# Changing a minibinder against an archaeal SprT-like protein

The target is a SprT-like domain-containing protein from Archaea.

Target sequence: MKMTTKIDIENIKSKVIDLTKVDSIKILTKKIRAIAYYDWEKDLIVINEDIFKNVSEDCLTYIIVHEVIHKLTNTKGHGAKFLNKLLSIYSMDEITKYETEIYSAIQKSNLRTKLL

Starting binder sequence: MSEKERKEKIMVIMYEIFKILLYLIAITEHRIEKTDDEEIKKILKSILKVLKKLAKKAYEQVEKQSQ

A model of the two together, with the target as the first chain:
Amino acid sequence: MKMTTKIDIENIKSKVIDLTKVDSIKILTKKIRAIAYYDWEKDLIVINEDIFKNVSEDCLTYIIVHEVIHKLTNTKGHGAKFLNKLLSIYSMDEITKYETEIYSAIQKSNLRTKLL
Amino acid sequence: MSEKERKEKIMVIMYEIFKILLYLIAITEHRIEKTDDEEIKKILKSILKVLKKLAKKAYEQVEKQSQ
Repeated sequence: MKMTTKIDIENIKSKVIDLTKVDSIKILTKKIRAIAYYDWEKDLIVINEDIFKNVSEDCLTYIIVHEVIHKLTNTKGHGAKFLNKLLSIYSMDEITKYETEIYSAIQKSNLRTKLL
Repeated sequence: MSEKERKEKIMVIMYEIFKILLYLIAITEHRIEKTDDEEIKKILKSILKVLKKLAKKAYEQVEKQSQ
């Protein structure tokens, strides 16, 4: 129900590695304006701490994969290269589900997140 | 412009619109939840219906152009 581990970060990392074939990932949560971003200098995925607390583990997996795709495609935006890679991993139904969960979390948390 | 380039441009544009529509849907649903006035809810629900139809169309374009 609750009380122990709300978020199993090691399970999430394992799923991301399976989905993206990267060797390892480094994750940090902190107070930021974006949902998440990839730090190119540190090779690090930074996740909005309020989003991290308010979405499901599967949605967190989606958010992290999204940032790993920026690394894999060497893209900052969501051009064709990025989208083709994303769609090779997630169906439009899955994308709809997780993006909807993210936007709902933003509304419930009173976040003023700048969204792409 | 090649057909591949056109398809990719449409896909990118429709994806951007799709995400904006999902965000507006989330806002509208939140407002429906917070509103006590039945006439205002009725208007918001009709807007929500239109937003969902548009989001579905954008969804279909992303899929179509990604093939």

All structures and binding effects described here are computed, not measured.

## Val12Ser, Lys19Arg, His30Tyr

Q: In the starting binder, the first template, Val12 rests on target Gly79, Ala80 and Leu83, Lys19 hydrogen-bonds to the target's Leu116 backbone, and His30 touches target Gln107. Might this trial's variant bind more poorly?

A: No; predicted binding is similar, so the template stays. Ser12 hydrogen-bonds to the target's His78 backbone, Arg19 adds bonds to target Glu99 and Tyr103, and Tyr30 reaches target Lys108. These gains may merely offset valine's lost packing.

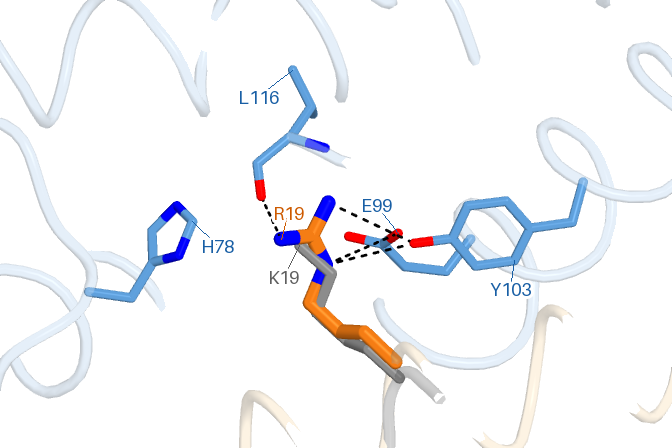
Lys19Arg, with the old side chain gray, the new one orange, and target His78, Glu99, Tyr103 and Leu116 blue. Only one of the repeated predictions is pictured each time, with dashes for its possible hydrogen bonds; the text counts only contacts that most of the models share.

## Ile27Thr, Tyr59Leu

Q: Binder Ile27 grazes target Gln107, while Tyr59 lies against target Met92 and Asp93, hydrogen-bonding to the latter. Do these changes improve on the template?

A: No, they are a predicted step backward. Thr27 hydrogen-bonds to Gln107, and Leu59 meets target Met92 and Ile95. Losing the Asp93 bond and some packing elsewhere may outweigh this.

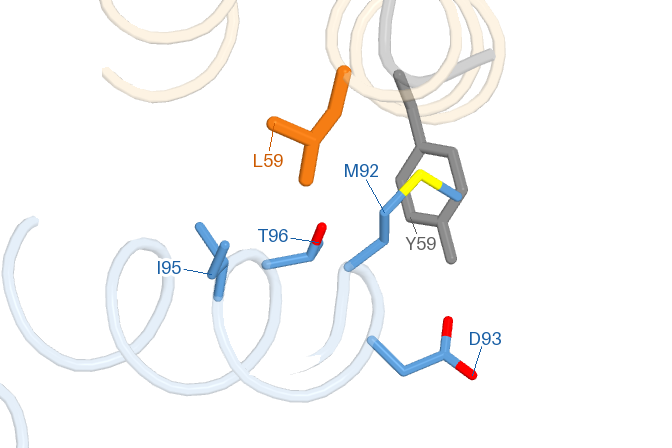
Tyr59Leu beside target Met92, Asp93 and Ile95.

## Val12Ser, His30Tyr, Tyr59Lys

Q: Binder Val12 touches target Gly79, Ala80 and Leu83, His30 meets target Gln107, and Tyr59 meets target Met92 and Asp93. True or false: these changes would cost some binding.

A: False; predicted binding improves, and this becomes the template. Binder Ser12 and Glu16 hydrogen-bond to target His78, Tyr30 stays on Gln107, and Lys59 keeps its packing while forming a salt bridge with Asp93. The other two changes appeared in the neutral first trial, which points to Lys59, although it is not tested alone.

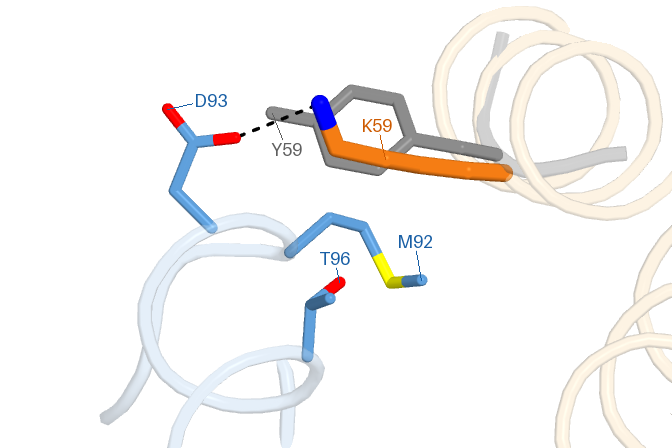
Tyr59Lys beside target Met92, Asp93 and Thr96.

## Phe18Gln, Leu22Glu, Ala26Glu

Q: Binder Phe18, Leu22 and Ala26 together cover target Met92, Thr96 and Tyr103. Is this variant likely to gain or lose affinity?

A: It is predicted to lose a great deal, and cannot be placed reliably on the target. Polar and charged groups probably suit this patch poorly, since burying them means stripping away their water.

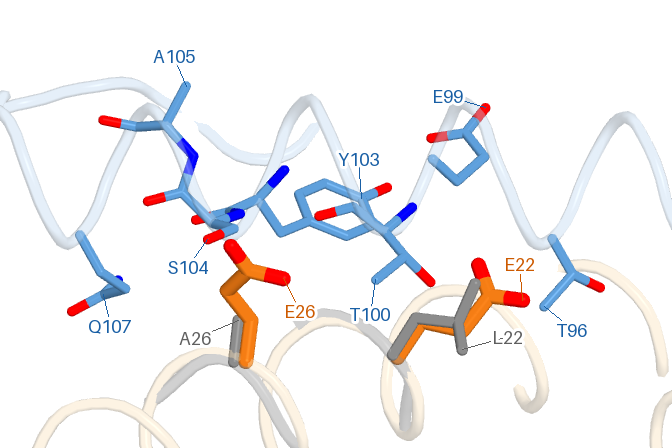
Ala26Glu and Leu22Glu, overlaid on the template's pose, near target Thr96, Glu99 and Tyr103.

## Ala26Asn, Ile40Leu

Q: Binder Ala26 sits against target Tyr103, and Ile40 has no stable target contact. What do these changes do to the strength of the complex?

A: They are predicted to weaken it. Asn26 keeps Tyr103 and adds a hydrogen bond to target Ser104, while Leu40 stays uninvolved. The contacts do not explain the loss.

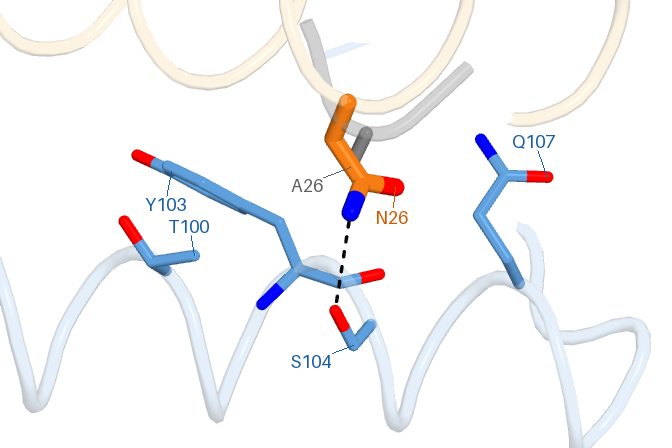
Ala26Asn beside target Tyr103 and Ser104.

## Phe18His, Arg31Ala

Q: Binder Phe18 lies against target Met92 and Thr96, while Arg31 has no regular target partner. Might this variant bind more poorly?

A: No; it is expected to bind better and becomes the template. His18 keeps both contacts and hydrogen-bonds to Thr96, while Ala31 gains no partner. A ring that can also pair with a hydroxyl plausibly suits this spot, though removing the arginine may contribute.

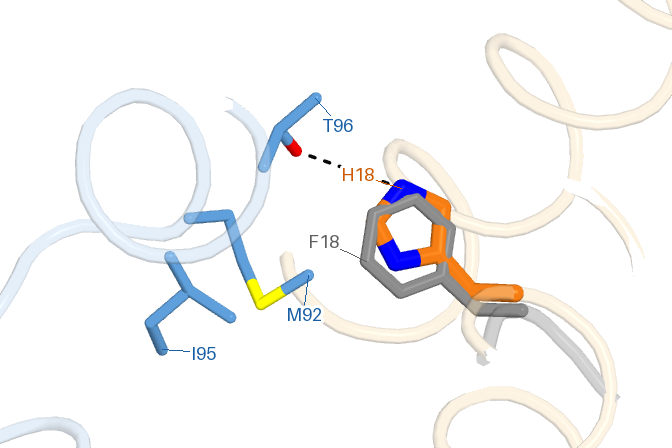
Phe18His beside target Met92, Ile95 and Thr96.

## Lys19Arg, Lys57Ile, Gln61Glu

Q: Binder Lys19 now hydrogen-bonds to target His78 and leans on target Glu99; Lys57 and Gln61 lack lasting target contacts. Is this variant an improvement?

A: No, it is predicted to be on par. Arg19 keeps His78, salt-bridges to Glu99 and hydrogen-bonds to target Tyr103, while the others stay unengaged. Competition from water may limit what these bonds are worth.

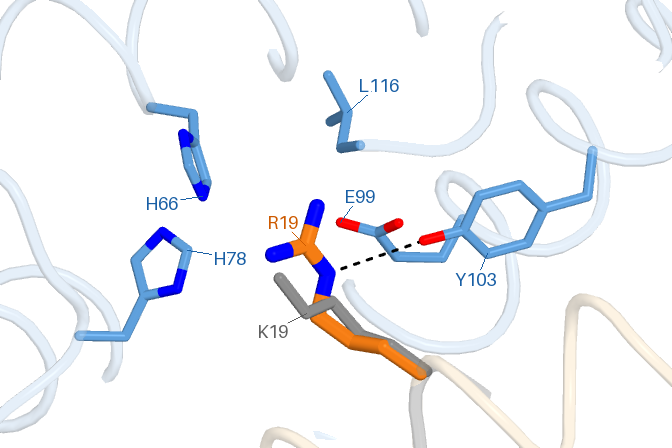
Lys19Arg among target His78, Glu99 and Tyr103.

## Lys9Ala, Lys19Arg, Lys57Ile

Q: Of these binder lysines, only Lys19 consistently meets the target, at His78 and Glu99. True or false: replacing all three would cost binding.

A: False; predicted binding is retained. Arg19 bonds to target Glu99 and Tyr103 but releases His78, apparently an even trade. Ala9 and Ile57 add no contacts.

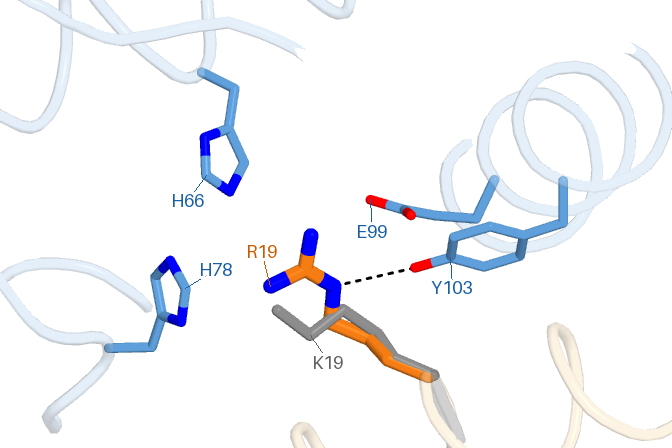
Lys19Arg with target His66, His78, Glu99 and Tyr103.

## Glu8Val, Met11His, Glu63Trp

Q: Binder Glu8 touches target Ala80, Met11 covers target Ala80 and Leu83, and Glu63 meets target Met92 near the like-charged Asp93. Is affinity likely to rise or fall?

A: It is predicted to fall sharply. Val8 and Trp63 keep their packing partners, but His11 loses Ala80 and binder Lys59 no longer presses against Asp93. Poorer packing may outweigh any relief from charge repulsion.

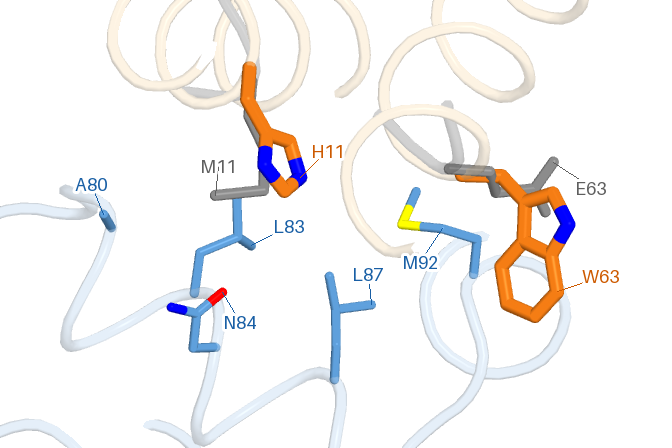
Met11His and Glu63Trp with target Ala80, Leu83 and Met92.

## Ser12Asn, Glu16Gln, Tyr23Val

Q: Binder Ser12 and Glu16 hydrogen-bond to target His78, and Tyr23 rests on target Tyr103. How do these changes affect the complex?

A: The modelled complex weakens. Val23 touches target Tyr103 and Leu115, but Asn12 and Gln16 only brush His78, and binder Lys19 loses its bond there too. Dismantling this network is the likely cost.

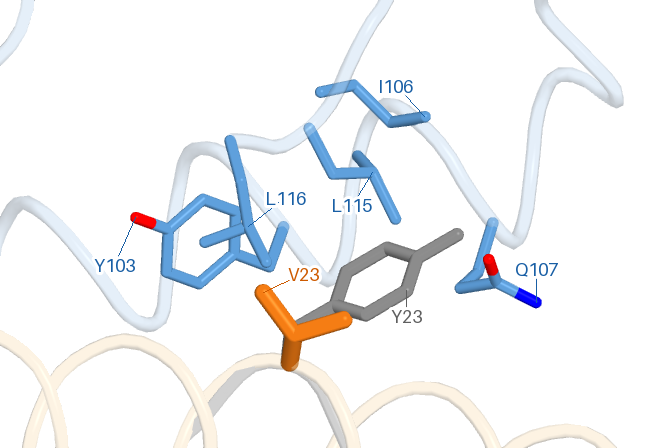
Tyr23Val beside target Tyr103 and Leu115.

## Met11Lys, Glu16Asp, Tyr30Ile

Q: Binder Met11 covers target Ala80 and Leu83, Glu16 bonds to target His78, and Tyr30 meets target Gln107. Might binding suffer?

A: Yes, much poorer binding is expected. Lys11 gives up its packing for a hydrogen bond to target Asn84. Asp16 still bonds to His78, though binder Lys19 does not, and Ile30 adds target Leu111. Placing a charge on a nonpolar patch may be part of the problem.

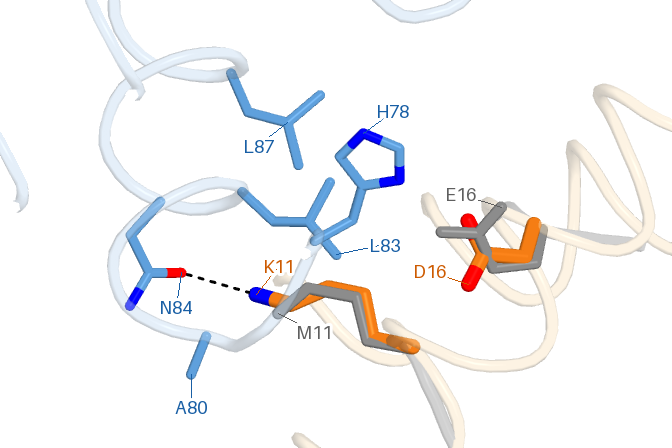
Met11Lys and Glu16Asp with target His78, Ala80, Leu83 and Asn84.

## Ser2Thr, Ile43Val, Gln61Glu

Q: Binder Ser2, in a loop, and Ile43 and Gln61, on the second helix, make no sustained target contact. Does changing them improve on the template?

A: No, predicted binding is about level, presumably because the replacements also stay clear of the target.

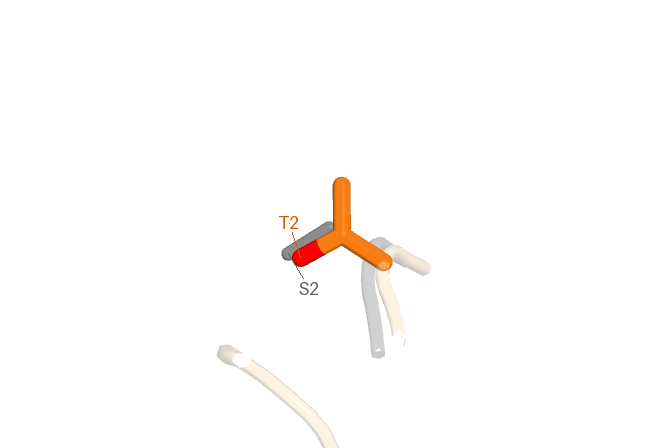
Ser2Thr, with no target residue near enough to draw.

## Tyr15Ala, Lys34Glu, Glu63Leu

Q: Binder Tyr15 nestles against target His78, Leu83 and Leu86, Glu63 touches target Met92, and Lys34 has no firm partner. True or false: these changes would cost binding.

A: True, and the predicted loss is large. Ala15 reaches only Leu83, Glu34 grazes target Leu111, and Leu63 keeps Met92. Binder Lys19 and Lys59 also lose contacts. Removing the broad ring probably leaves a gap.

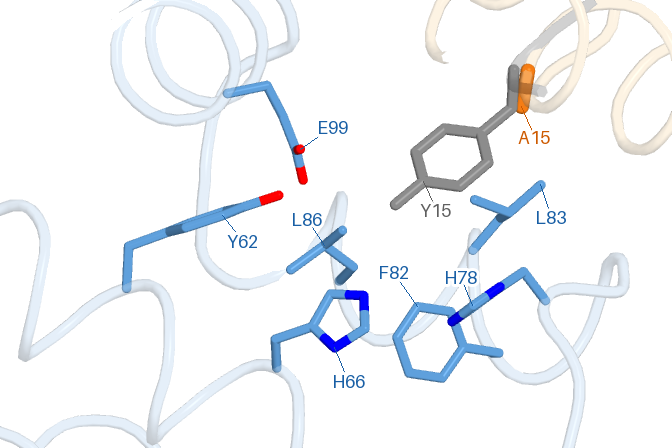
Tyr15Ala among target His78, Leu83 and Leu86.

## Tyr15Glu, Ser66Phe

Q: Binder Tyr15 spans target His78, Leu83 and Leu86, while Ser66 skims target Leu87. Assess whether affinity is likely to be gained or lost.

A: A heavy loss is predicted, with no dependable bound arrangement. A carboxylate facing leucines is a plausible cause, though the bulk of Phe66 could also interfere.

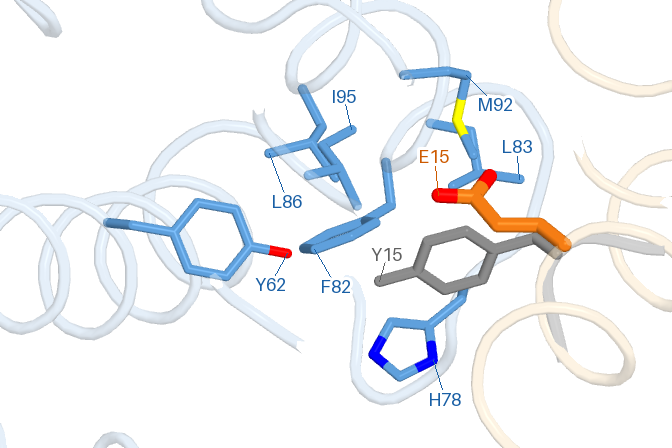
Tyr15Glu, overlaid on the template's pose, near target His78, Leu83 and Leu86.

## Ser2Thr, Lys19Arg

Q: Binder Ser2 lies outside the interface, and Lys19 meets target His78 and Glu99. What do these changes do to the strength of the complex?

A: Nothing notable is predicted. Thr2 stays outside, while Arg19 bonds to His78 and reaches target Leu115 and Leu116. Arginine's partners vary between trials, suggesting a mobile side chain with little advantage over lysine.

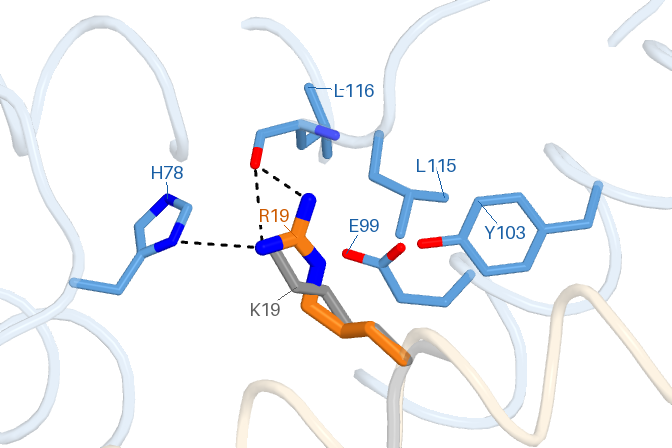
Lys19Arg with target His78, Leu115 and Leu116.

## Tyr15Gln, Val62Phe

Q: Binder Tyr15 contacts target His78, Leu83 and Leu86, and binder Val62 touches target Met92. Might this variant bind more poorly?

A: Yes, far poorer binding is expected, and its position on the target is uncertain. Glutamine probably cannot replace an aromatic face, and Phe62 may crowd Met92.

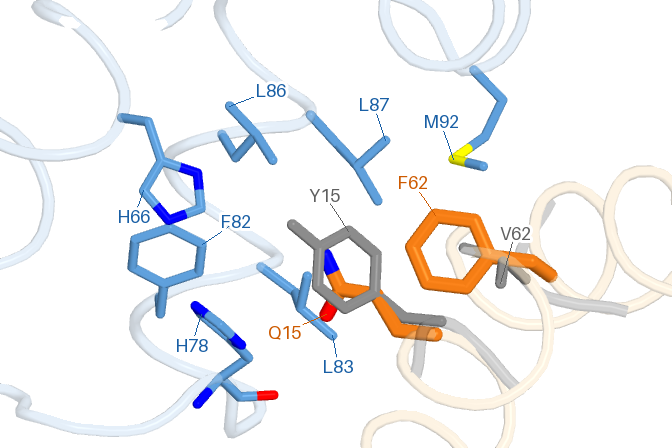
Tyr15Gln and Val62Phe, overlaid on the template's pose, near target His78, Leu83, Leu86 and Met92.

## Glu8Ala, Met11Arg, Glu16Met

Q: Binder Glu8 meets target Ala80, Met11 covers target Ala80 and Leu83, and Glu16 bonds to target His78. Is this variant an improvement?

A: No, it is a predicted setback. Ala8 scarcely reaches Ala80, and Arg11 leaves it, keeping Leu83 and bonding to target Asn84. Met16 touches His78, but neither it nor binder Lys19 hydrogen-bonds there. New contacts from binder Ser12 apparently cannot compensate.

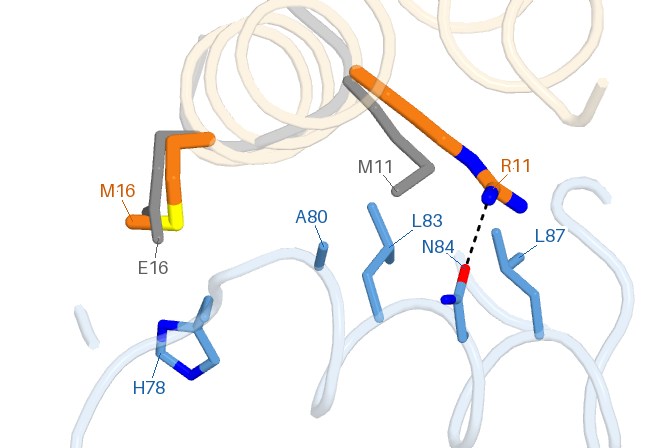
Met11Arg and Glu16Met with target His78, Ala80, Leu83 and Asn84.

## Ser12Pro, Leu22Val, Glu63Asp

Q: Binder Ser12 bonds to the target's His78 backbone, Leu22 rests on target Thr96 and Tyr103, and Glu63 touches target Met92. True or false: these changes would cost binding.

A: True; computed binding drops steeply. Pro12 trades the bond for contact with target Gly79 and Leu83, Val22 shifts from Thr96 to target Glu99 and Thr100, and Asp63 keeps Met92. Binder Tyr15, Lys19 and Lys59 each lose a contact, perhaps because proline distorts the first helix.

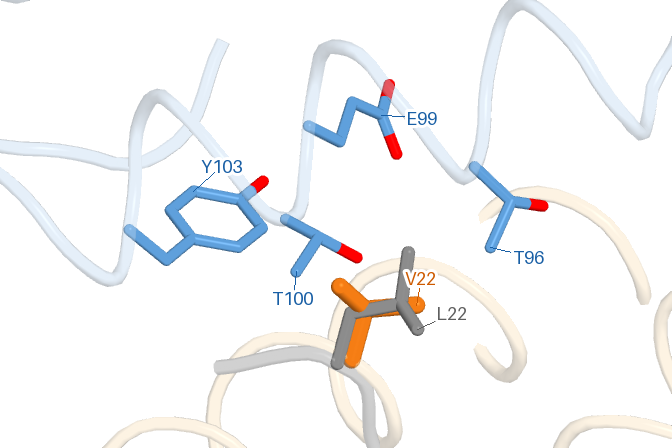
Leu22Val beside target Thr96, Glu99, Thr100 and Tyr103.

## What this target wants from a binder

The best design carries Val12Ser, Phe18His, His30Tyr, Arg31Ala and Tyr59Lys, and is predicted to bind far better than the start.

Its sequence: MSEKERKEKIMSIMYEIHKILLYLIAITEYAIEKTDDEEIKKILKSILKVLKKLAKKAKEQVEKQSQ

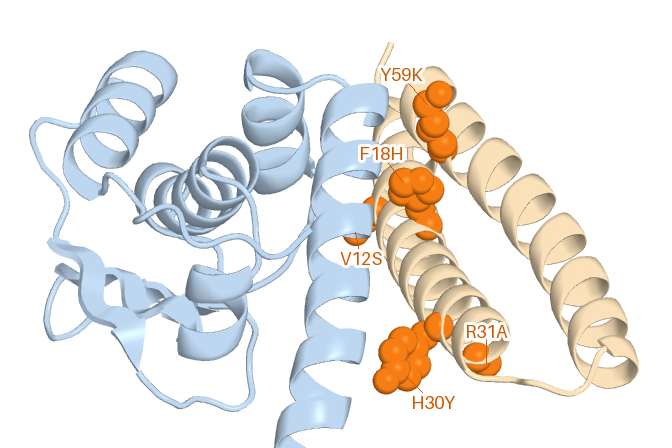
The final complex, with the target pale blue, the binder pale orange and the changed side chains as orange spheres.

The predictions favor a first helix that lays nonpolar Met11 and aromatic Tyr15 over target Ala80, Leu83 and Leu86, with Leu22 and a small Ala26 against target Tyr103. They also favor well-placed polar partners: binder Ser12, Glu16 and Lys19 around target His78, and His18 beside target Thr96. On the second helix, positive Lys59 complements target Asp93. Binder position 19 accepts lysine or arginine.

Because changes came in groups, individual roles remain inferences. Even so, the predictions argue against removing the binder's ring at 15, putting polar or charged groups at 11, 22 or 26, introducing proline at 12, or giving up the hydrogen bonds to target His78.